The target is a DUF4160 domain-containing protein.

Target sequence: MPVVLRVNGYKFWFYEADVNGPPHVHVGREGKEAKFWLDPIREARAGRFKSFELSDIKRIIEDNHAFLLAAWESEKSKHVNS

Starting antibody Fv, with heavy and light chains each numbered sequentially: VH: QVQLKESGPGLVAPSQSLSITCTVSGFSLTDYSVNWVRQPPGKGLEWLGMISYSGRTNYNSALKSRLSISKDNSKSQVFLKMNSLHTDDTARYYCARDYRSLLLYWGQGTTLTVSS VL: DIQMTQSPASLSASVGETVTITCRASGNIFNVLAWYQQKQGKSPQLLVYYVSKLADGVPSRFSGSGSGTQYSLKINSLQPEDFGSYYCQHGLTNPRTFGGGTKLEIK

Predicted complex (target, then binder):
Amino acid sequence: MPVVLRVNGYKFWFYEADVNGPPHVHVGREGKEAKFWLDPIREARAGRFKSFELSDIKRIIEDNHAFLLAAWESEKSKHVNS
Amino acid sequence: QVQLKESGPGLVAPSQSLSITCTVSGFSLTDYSVNWVRQPPGKGLEWLGMISYSGRTNYNSALKSRLSISKDNSKSQVFLKMNSLHTDDTARYYCARDYRSLLLYWGQGTTLTVSS
Amino acid sequence: DIQMTQSPASLSASVGETVTITCRASGNIFNVLAWYQQKQGKSPQLLVYYVSKLADGVPSRFSGSGSGTQYSLKINSLQPEDFGSYYCQHGLTNPRTFGGGTKLEIK
């Protein structure tokens, strides 16, 4: 899956499998993976990240929220229209 | 049902301070950001600032020295304070909630007149 | 800061005509672009988001297009209820600046 955003070693991406669900993003670093909802921004799955890492991830999502939502909508449109 | 309603003083003298309250319902202030926008009579929309769901604030740089935005999550209220008012601050003031980083939900606005 | 330059500032057209309003951003806004309609005496209403997506209840005679720094709103077959002001706004970064507005008057 192509990475849509890279910040502080964190990689952010979408899976194509659930384009009809609520907007969300996957985030990974050093073999750990978490999932966050984007509307509203909320932890969906912490994975193996520690509290301070989840707080950092949430701040990165907040700072890039508009971009991530637009990227989600772009990916959703490709799936629905195809 | 998402609703926002602004309430303010209506008329204020120059050099005084403005305080406007945005009361929200249908959503939590811990989930969504709230923006402030004003519109002088017969003129366009001007973004003033916002307070994020996490409590971080951002301001229009031209007005930053006079603006303060705060909130009380438990009372579902967002506050706009502006100091050192002058007649150019006469406008309708709106609060609005983000929808996918854009503004779907707007209050009705409240009019501020700055006049002696 | 990203500035939004909107044109024209005012526009007069007849019912049934097609009009186009444009908005230029001073930097790439990655399609985080909205159009608002404001009827006289009312709050602004979101019309189009992410360039081309219509908000709920917006008629299909409205369409948005563009990318990068250049964006347009098109109104086909203009109706009397389309009278009012139109604003673009980017939502990518703070400040989330508005365009200067377009006042659309129906002849």
């Amino acid at each position: 899956m192509p990475v849509v955003l890279r910040v502080n070693g964190y990689k952010f991406w979408f899976y194509e499998a659930d384009v009809n669900g609520p907007p969300h993003v996957h985030v990974g670093r050093e073999g750990k993976e978490a999932k966050f909802w984007l509307d509203p921004i909320r932890e969906a799955r912490a994975g193996r990240f520690k509290s301070f890492e989840l707080s950092d991830i949430k701040r990165i999502i907040e700072d890039n929220h508009a971009f991530l939502l637009a990227a989600w909508e772009s990916e959703k449109s490709k799936h629905v229209n195809s | 049902q998402v609703q926002l309603k602004e309430s303010g003083p209506g008329l204020v003298a120059p050099s005084q301070s403005l305080s406007i309250t945005c009361t929200v319902s249908g959503f939590s202030l811990t989930d969504y950001s709230v923006n402030w926008v004003r519109q002088p009579p017969g003129k366009g929309l001007e973004w003033l600032g916002m307070i994020s769901y996490s409590g971080r604030t951002n301001y229009n740089s031209a007005l930053k020295s006079r603006l303060s935005i705060s909130k009380d999550n438990s009372k579902s209220q967002v506050f706009l304070k502006m100091n050192s008012l002058h007649t150019d601050d006469t406008a309708r003031y709106y609060c609005a909630r983000d929808y996918r980083s854009l503004l779907l939900y707007w209050g009705q606005g409240t009019t501020l007149t700055v006049s002696s | 800061d990203i500035q939004m330059t909107q044109s024209p500032a005012s526009l007069s057209a007849s019912v049934g005509e097609t009009v186009t309003i444009t908005c230029r951003a001073s930097g790439n806004i990655f399609n985080v672009l909205a159009w608002y309609q404001q009827k006289q005496g009312k709050s602004p209403q979101l019309l189009v988001y992410y360039v081309s997506k219509l908000a709920d209840g917006v008629p299909s005679r409205f369409s948005g297009s563009g990318s990068g720094t250049q964006y347009s709103l098109k109104i086909n077959s203009l109706q009397p209820e389309d009278f009012g002001s139109y604003y673009c706004q980017h939502g990518l970064t703070n400040p989330r600046t508005f365009g200067g507005g377009t006042k659309l008057e129906i002849k």

All structures and changes in binding described here are computed predictions, and none has been checked by experiment.

Can you tell whether heavy Ser54→Asp improves or worsens binding? It is predicted to worsen it. In CDR-H2, the serine hydrogen-bonds to the target's Glu62, whereas the aspartate design cannot be placed reliably. A negative charge beside that glutamate would probably repel it. The starting design remains the template, the best so far and the basis for new edits.

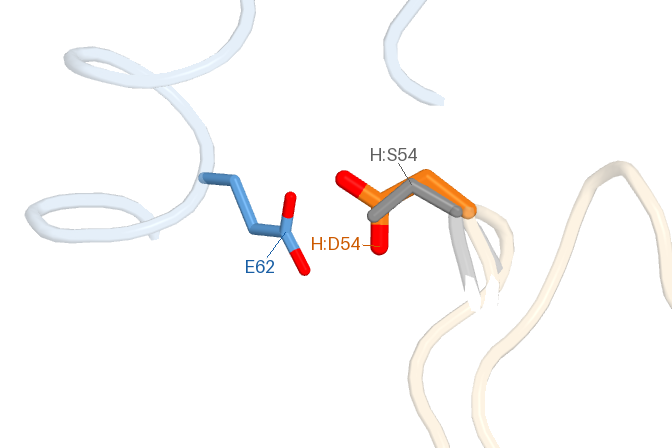
Heavy Ser54→Asp laid onto the template's pose near target Glu62, with the old side chain gray, the new one orange and the target blue. These views use one predicted model apiece and draw its polar contacts as dashes; the text goes by what most predictions agree on, which may be fewer bonds.

Is heavy Asp31→Ser/light Tyr50→Asp likely to strengthen binding? No, predicted binding is far weaker. Heavy Asp31 in CDR-H1 forms a salt bridge with target Arg42, and light Tyr50 in CDR-L2 lies against target Leu69, Ala70 and Glu73. The new pose is uncertain, but removing the bridge and putting an acid near Glu73 could both hurt.

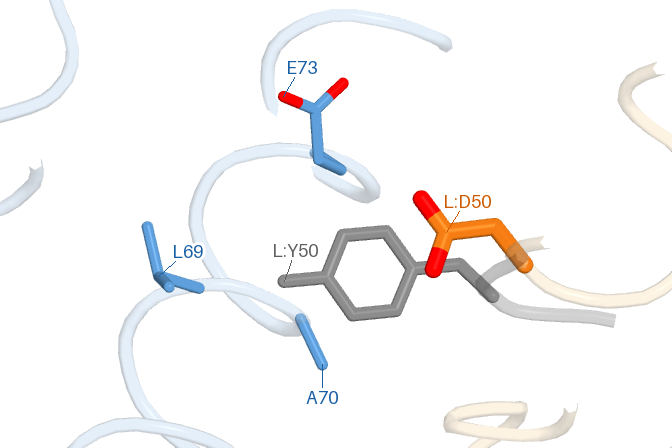
Light Tyr50→Asp with target Leu69, Ala70 and Glu73.

Is complex formation favoured or disfavoured by heavy Ser101→Arg/light Lys53→Arg? Favoured, in the prediction. Heavy Ser101 in CDR-H3 meets only target Ala66, while the longer arginine also reaches His65 and Leu69. Light Arg53 trades a hydrogen bond to target Ser77 for a salt bridge with Glu73, though it rests against the like-charged Lys76. Some light-chain contacts with target Ala66, Phe67 and Ala70 are lost. Either edit could supply the gain, and both enter the template.

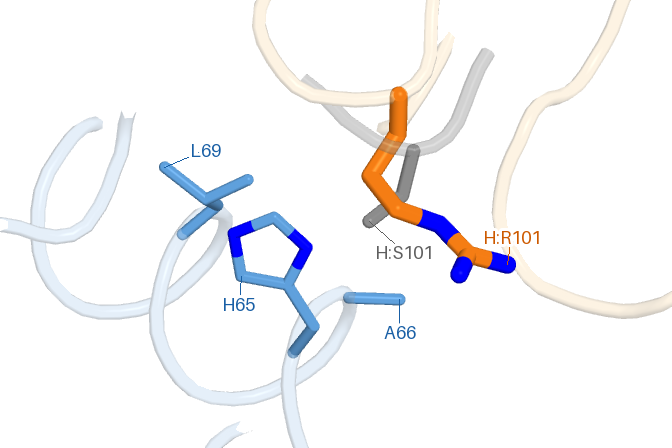
Heavy Ser101→Arg with target His65, Ala66 and Leu69.

Does heavy Asp31→Val/heavy Tyr53→Ser improve or worsen binding? It worsens predicted binding. Valine still touches target Pro40 but cannot pair with Arg42. Heavy Tyr53 lies against target Ile41 and hydrogen-bonds to Glu62, while the short serine makes no lasting contact. Both losses may matter.

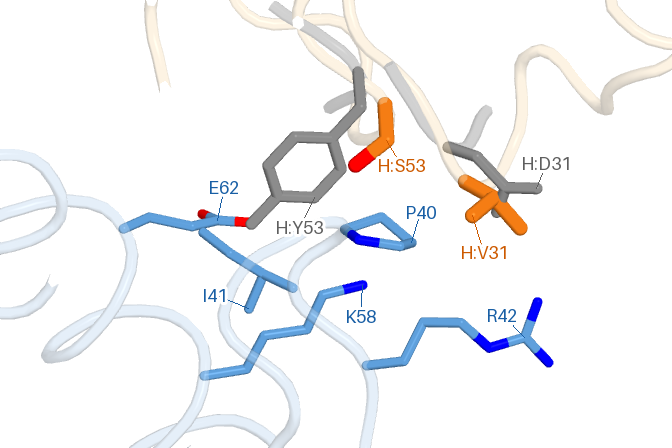
Heavy Asp31→Val/heavy Tyr53→Ser with target Pro40, Ile41, Arg42 and Glu62.

Is heavy Tyr53→Asn/light Val32→Pro likely to strengthen binding? No, it is expected to weaken it greatly. No dependable pose emerges. Asparagine removes the ring beside target Ile41, and proline may distort CDR-L1, where valine only grazes target Ala66 and Ala70.

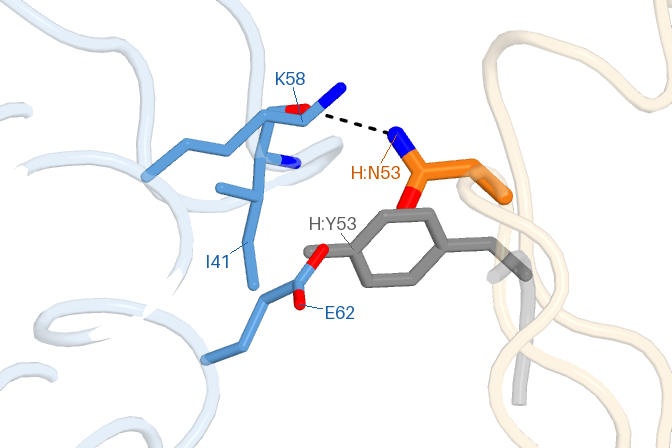
Heavy Tyr53→Asn with target Ile41, Lys58 and Glu62.

Is complex formation favoured or disfavoured by heavy Tyr53→Val? Disfavoured, as modelled. Valine still touches target Glu62 but loses the hydrogen bond to it and the contact with Ile41. Being nonpolar is apparently not enough when the side chain is this short.

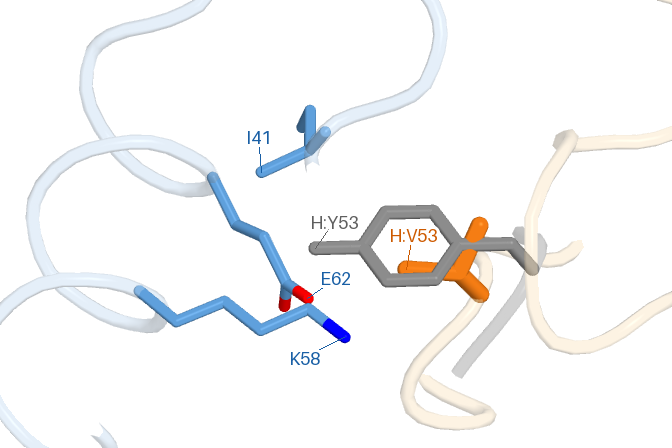
Heavy Tyr53→Val with target Ile41, Lys58 and Glu62.

Can you tell whether heavy Tyr53→Phe improves or worsens binding? It is predicted to improve it. Without the hydroxyl, the hydrogen bond to target Glu62 goes, yet the ring stays against Ile41 and Glu62 and now meets Lys58. Lysine and glutamate have hydrocarbon stems, which may suit a nonpolar ring. Heavy Phe53 joins the template.

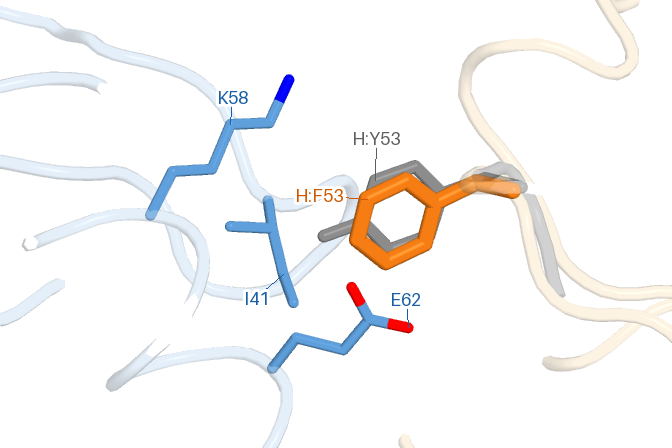
Heavy Tyr53→Phe with target Ile41, Lys58 and Glu62.

Is heavy Phe53→His likely to strengthen binding? No, computed binding is far weaker. Histidine keeps contact with target Ile41 and restores a hydrogen bond to Glu62, but loses Lys58. This suggests that a broad nonpolar surface is worth more here than the hydrogen bond.

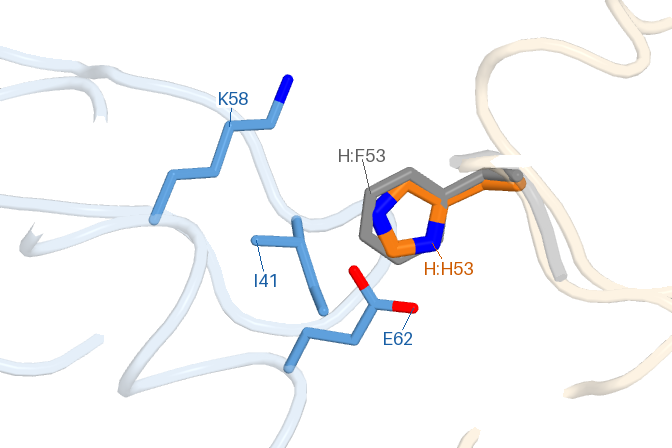
Heavy Phe53→His with target Ile41, Lys58 and Glu62.

Is complex formation favoured or disfavoured by heavy Ser54→Trp/light Tyr50→Lys? The prediction strongly disfavours it. The edits remove the hydroxyl that bonds to target Glu62 and the ring resting on Glu73. Tryptophan may be too bulky for the serine's place, but without a trustworthy pose the cause stays open.

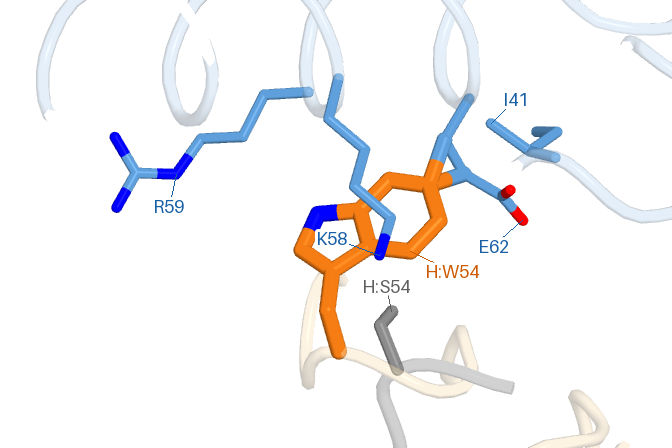
Heavy Ser54→Trp with target Ile41, Lys58, Arg59 and Glu62.

Does heavy Phe53→Leu/heavy Arg56→Lys improve or worsen binding? It worsens predicted binding sharply. Leucine retains target Ile41 and Glu62 but misses Lys58. Heavy Arg56 forms salt bridges with target Glu62 and Asp63, while lysine, with its smaller charged group, holds only Asp63. Even conservative edits can shed contacts.

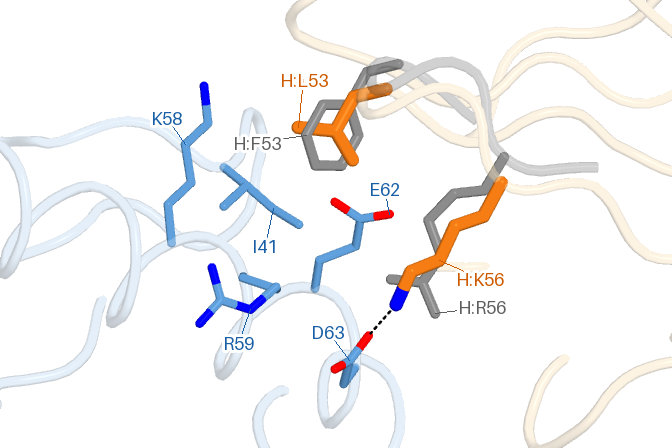
Heavy Phe53→Leu/heavy Arg56→Lys with target Ile41, Lys58, Glu62 and Asp63.

Is heavy Arg101→Trp/light Gly91→Arg likely to strengthen binding? No, a large loss is predicted. In the template, heavy Arg101 lies along target His65, Ala66 and Leu69, and light Gly91 in CDR-L3 just brushes Ala66. The new side chains may crowd this helix, although their placement is unresolved.

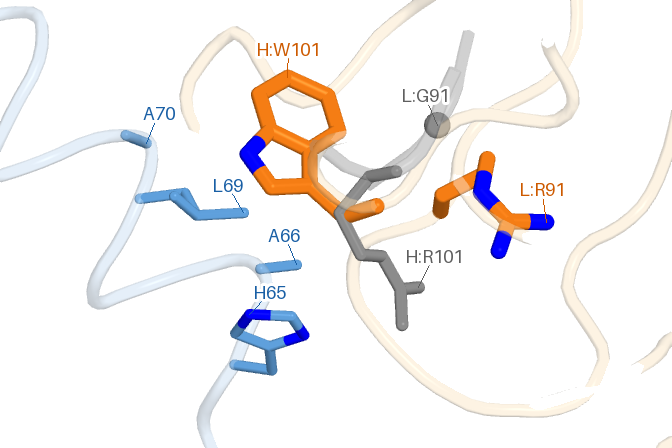
Heavy Arg101→Trp/light Gly91→Arg with target His65, Ala66, Leu69 and Ala70.

Is complex formation favoured or disfavoured by heavy Asp31→Arg/light Tyr50→Leu? Strongly disfavoured, as computed. The design finds no convincing pose. Reversing the charge opposite target Arg42 plausibly turns attraction into repulsion, and losing the ring against Glu73 may add to the cost.

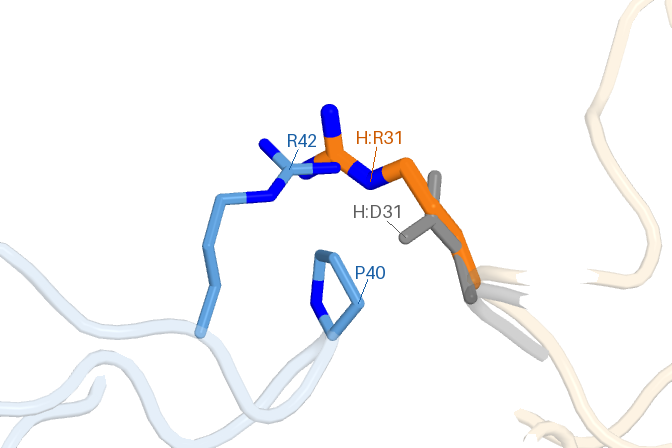
Heavy Asp31→Arg laid onto the template's pose near target Pro40 and Arg42.

Can you tell whether heavy Ser54→Lys/heavy Tyr99→Glu improves or worsens binding? It makes predicted binding much worse. Lysine might seem a good partner for target Glu62, but it may not fit where serine does. The new glutamate replaces a tyrosine that skims target Asp39 and could repel that acid. With the pose uncertain, both explanations are tentative.

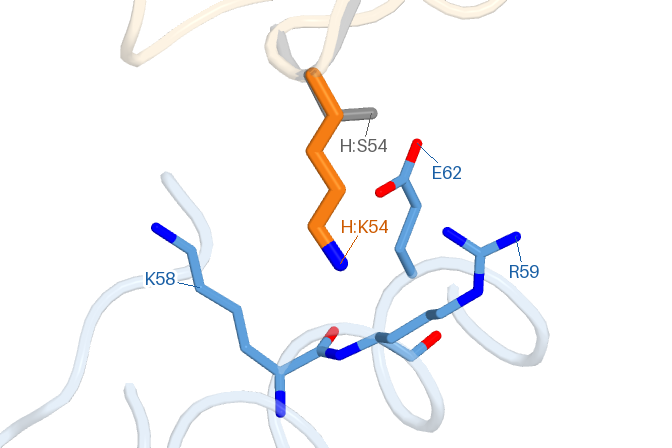
Heavy Ser54→Lys laid onto the template's pose near target Lys58, Arg59 and Glu62.

Is light Leu92→Arg likely to strengthen binding? No, it is expected to weaken it. This CDR-L3 leucine only grazes target Ala66, and arginine makes equally faint contact with Ala66, Phe67 and Ala70. That nonpolar patch probably offers its charge no compensation.

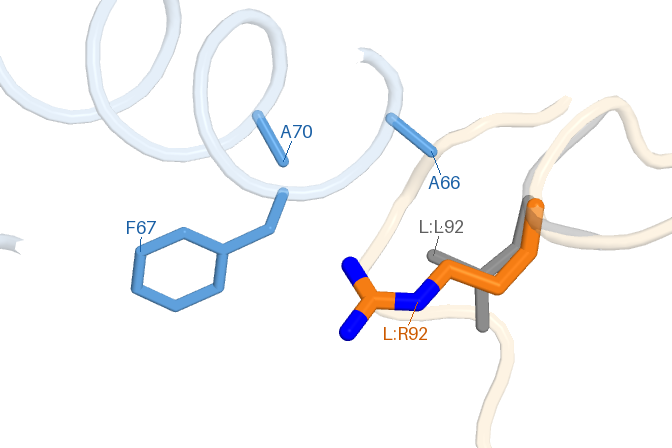
Light Leu92→Arg with target Ala66, Phe67 and Ala70.

Is complex formation favoured or disfavoured by light Val32→Ile/light Leu92→Phe? Favoured, as modelled. Glancing contacts become close ones, with isoleucine against target Ala66 and Ala70 and phenylalanine against Ala66. Heavy Arg100 also gains a backbone hydrogen bond to target Asp39. The larger nonpolar side chains seem to fill the space over the small alanines, and both enter the template.

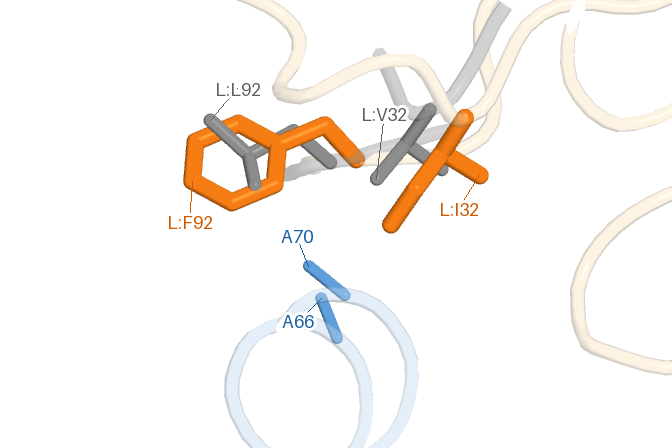
Light Val32→Ile/light Leu92→Phe with target Ala66 and Ala70.

Does heavy Tyr32→Phe/heavy Ser54→Ile improve or worsen binding? It is predicted to worsen it greatly. Phenylalanine keeps target Pro40 and adds Asp39, with which heavy Arg100 gains a salt bridge. Isoleucine, however, touches target Glu62 without hydrogen-bonding, and heavy Arg56 no longer lies snugly against that glutamate. The disturbance there is a plausible cause, though neither edit is tested alone.

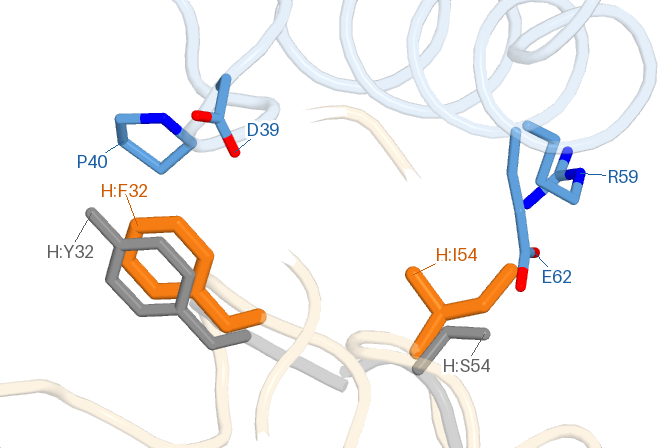
Heavy Tyr32→Phe/heavy Ser54→Ile with target Asp39, Pro40, Arg59 and Glu62.

Is heavy Tyr32→Val likely to strengthen binding? No, predicted binding weakens. Both side chains rest on target Pro40 from CDR-H1, so the contacts do not explain the loss.

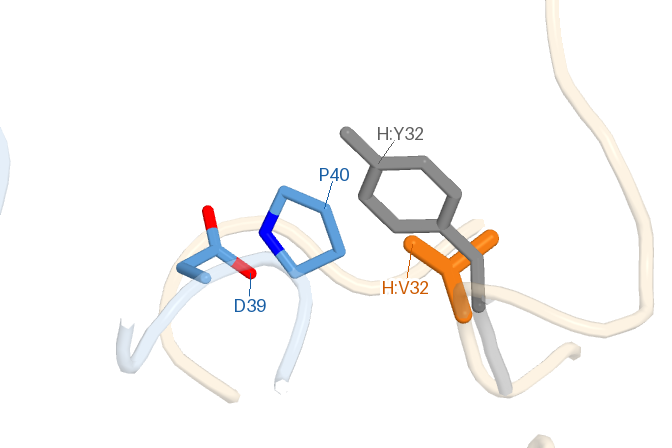
Heavy Tyr32→Val with target Asp39 and Pro40.

Is complex formation favoured or disfavoured by light Arg53→Asn? Neither; the prediction is about the same. Asparagine scarcely reaches target Glu73, giving up the salt bridge, but it also removes a positive charge from beside Lys76. These effects may cancel, even as heavy Arg100 comes near that lysine. The template keeps light Arg53.

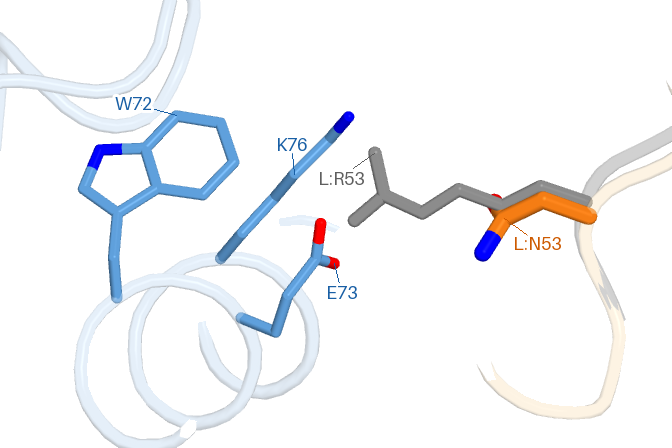
Light Arg53→Asn with target Trp72, Glu73 and Lys76.

The best design overall carries heavy Tyr53→Phe/heavy Ser101→Arg/light Val32→Ile/light Lys53→Arg/light Leu92→Phe. It is predicted to bind far better than the starting design, and its interface is modelled with confidence.

Final sequence: VH: QVQLKESGPGLVAPSQSLSITCTVSGFSLTDYSVNWVRQPPGKGLEWLGMISFSGRTNYNSALKSRLSISKDNSKSQVFLKMNSLHTDDTARYYCARDYRRLLLYWGQGTTLTVSS VL: DIQMTQSPASLSASVGETVTITCRASGNIFNILAWYQQKQGKSPQLLVYYVSRLADGVPSRFSGSGSGTQYSLKINSLQPEDFGSYYCQHGFTNPRTFGGGTKLEIK

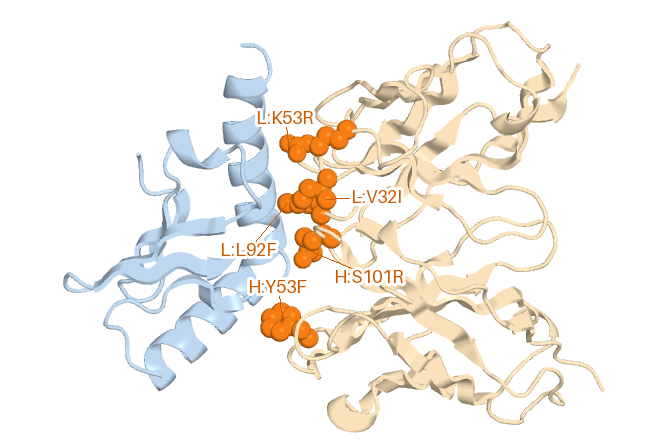
The whole final complex, with the target pale blue, the binder pale orange and side chains that differ from the start as orange spheres.

What does this target want from a binder? Around its Glu62 and Asp63, the predictions favour small hydrogen-bonding serines at heavy 52 and 54 and a bridging arginine at heavy 56. Beside them, heavy 53 does best with a nonpolar aromatic ring against target Ile41, Lys58 and Glu62, the preference most clearly supported by single edits. At the target's Pro40 and Arg42, the favoured design keeps an acid at heavy 31 and tyrosine at heavy 32, while heavy Arg100 spans target Asp39 and Glu73.

Along the target helix from His65 to Glu73, the predictions favour a long arginine at heavy 101, larger nonpolar residues at light 32 and 92, and the original tyrosine at light 50, although this evidence comes from paired edits. Light 53 accepts arginine or asparagine about equally.

The predictions argue against short or polar replacements for the heavy 53 ring, an acid at heavy 54 and a positive charge at light 92. Paired edits also caution against adding bulk at heavy 54 or giving up the salt bridge from heavy 31.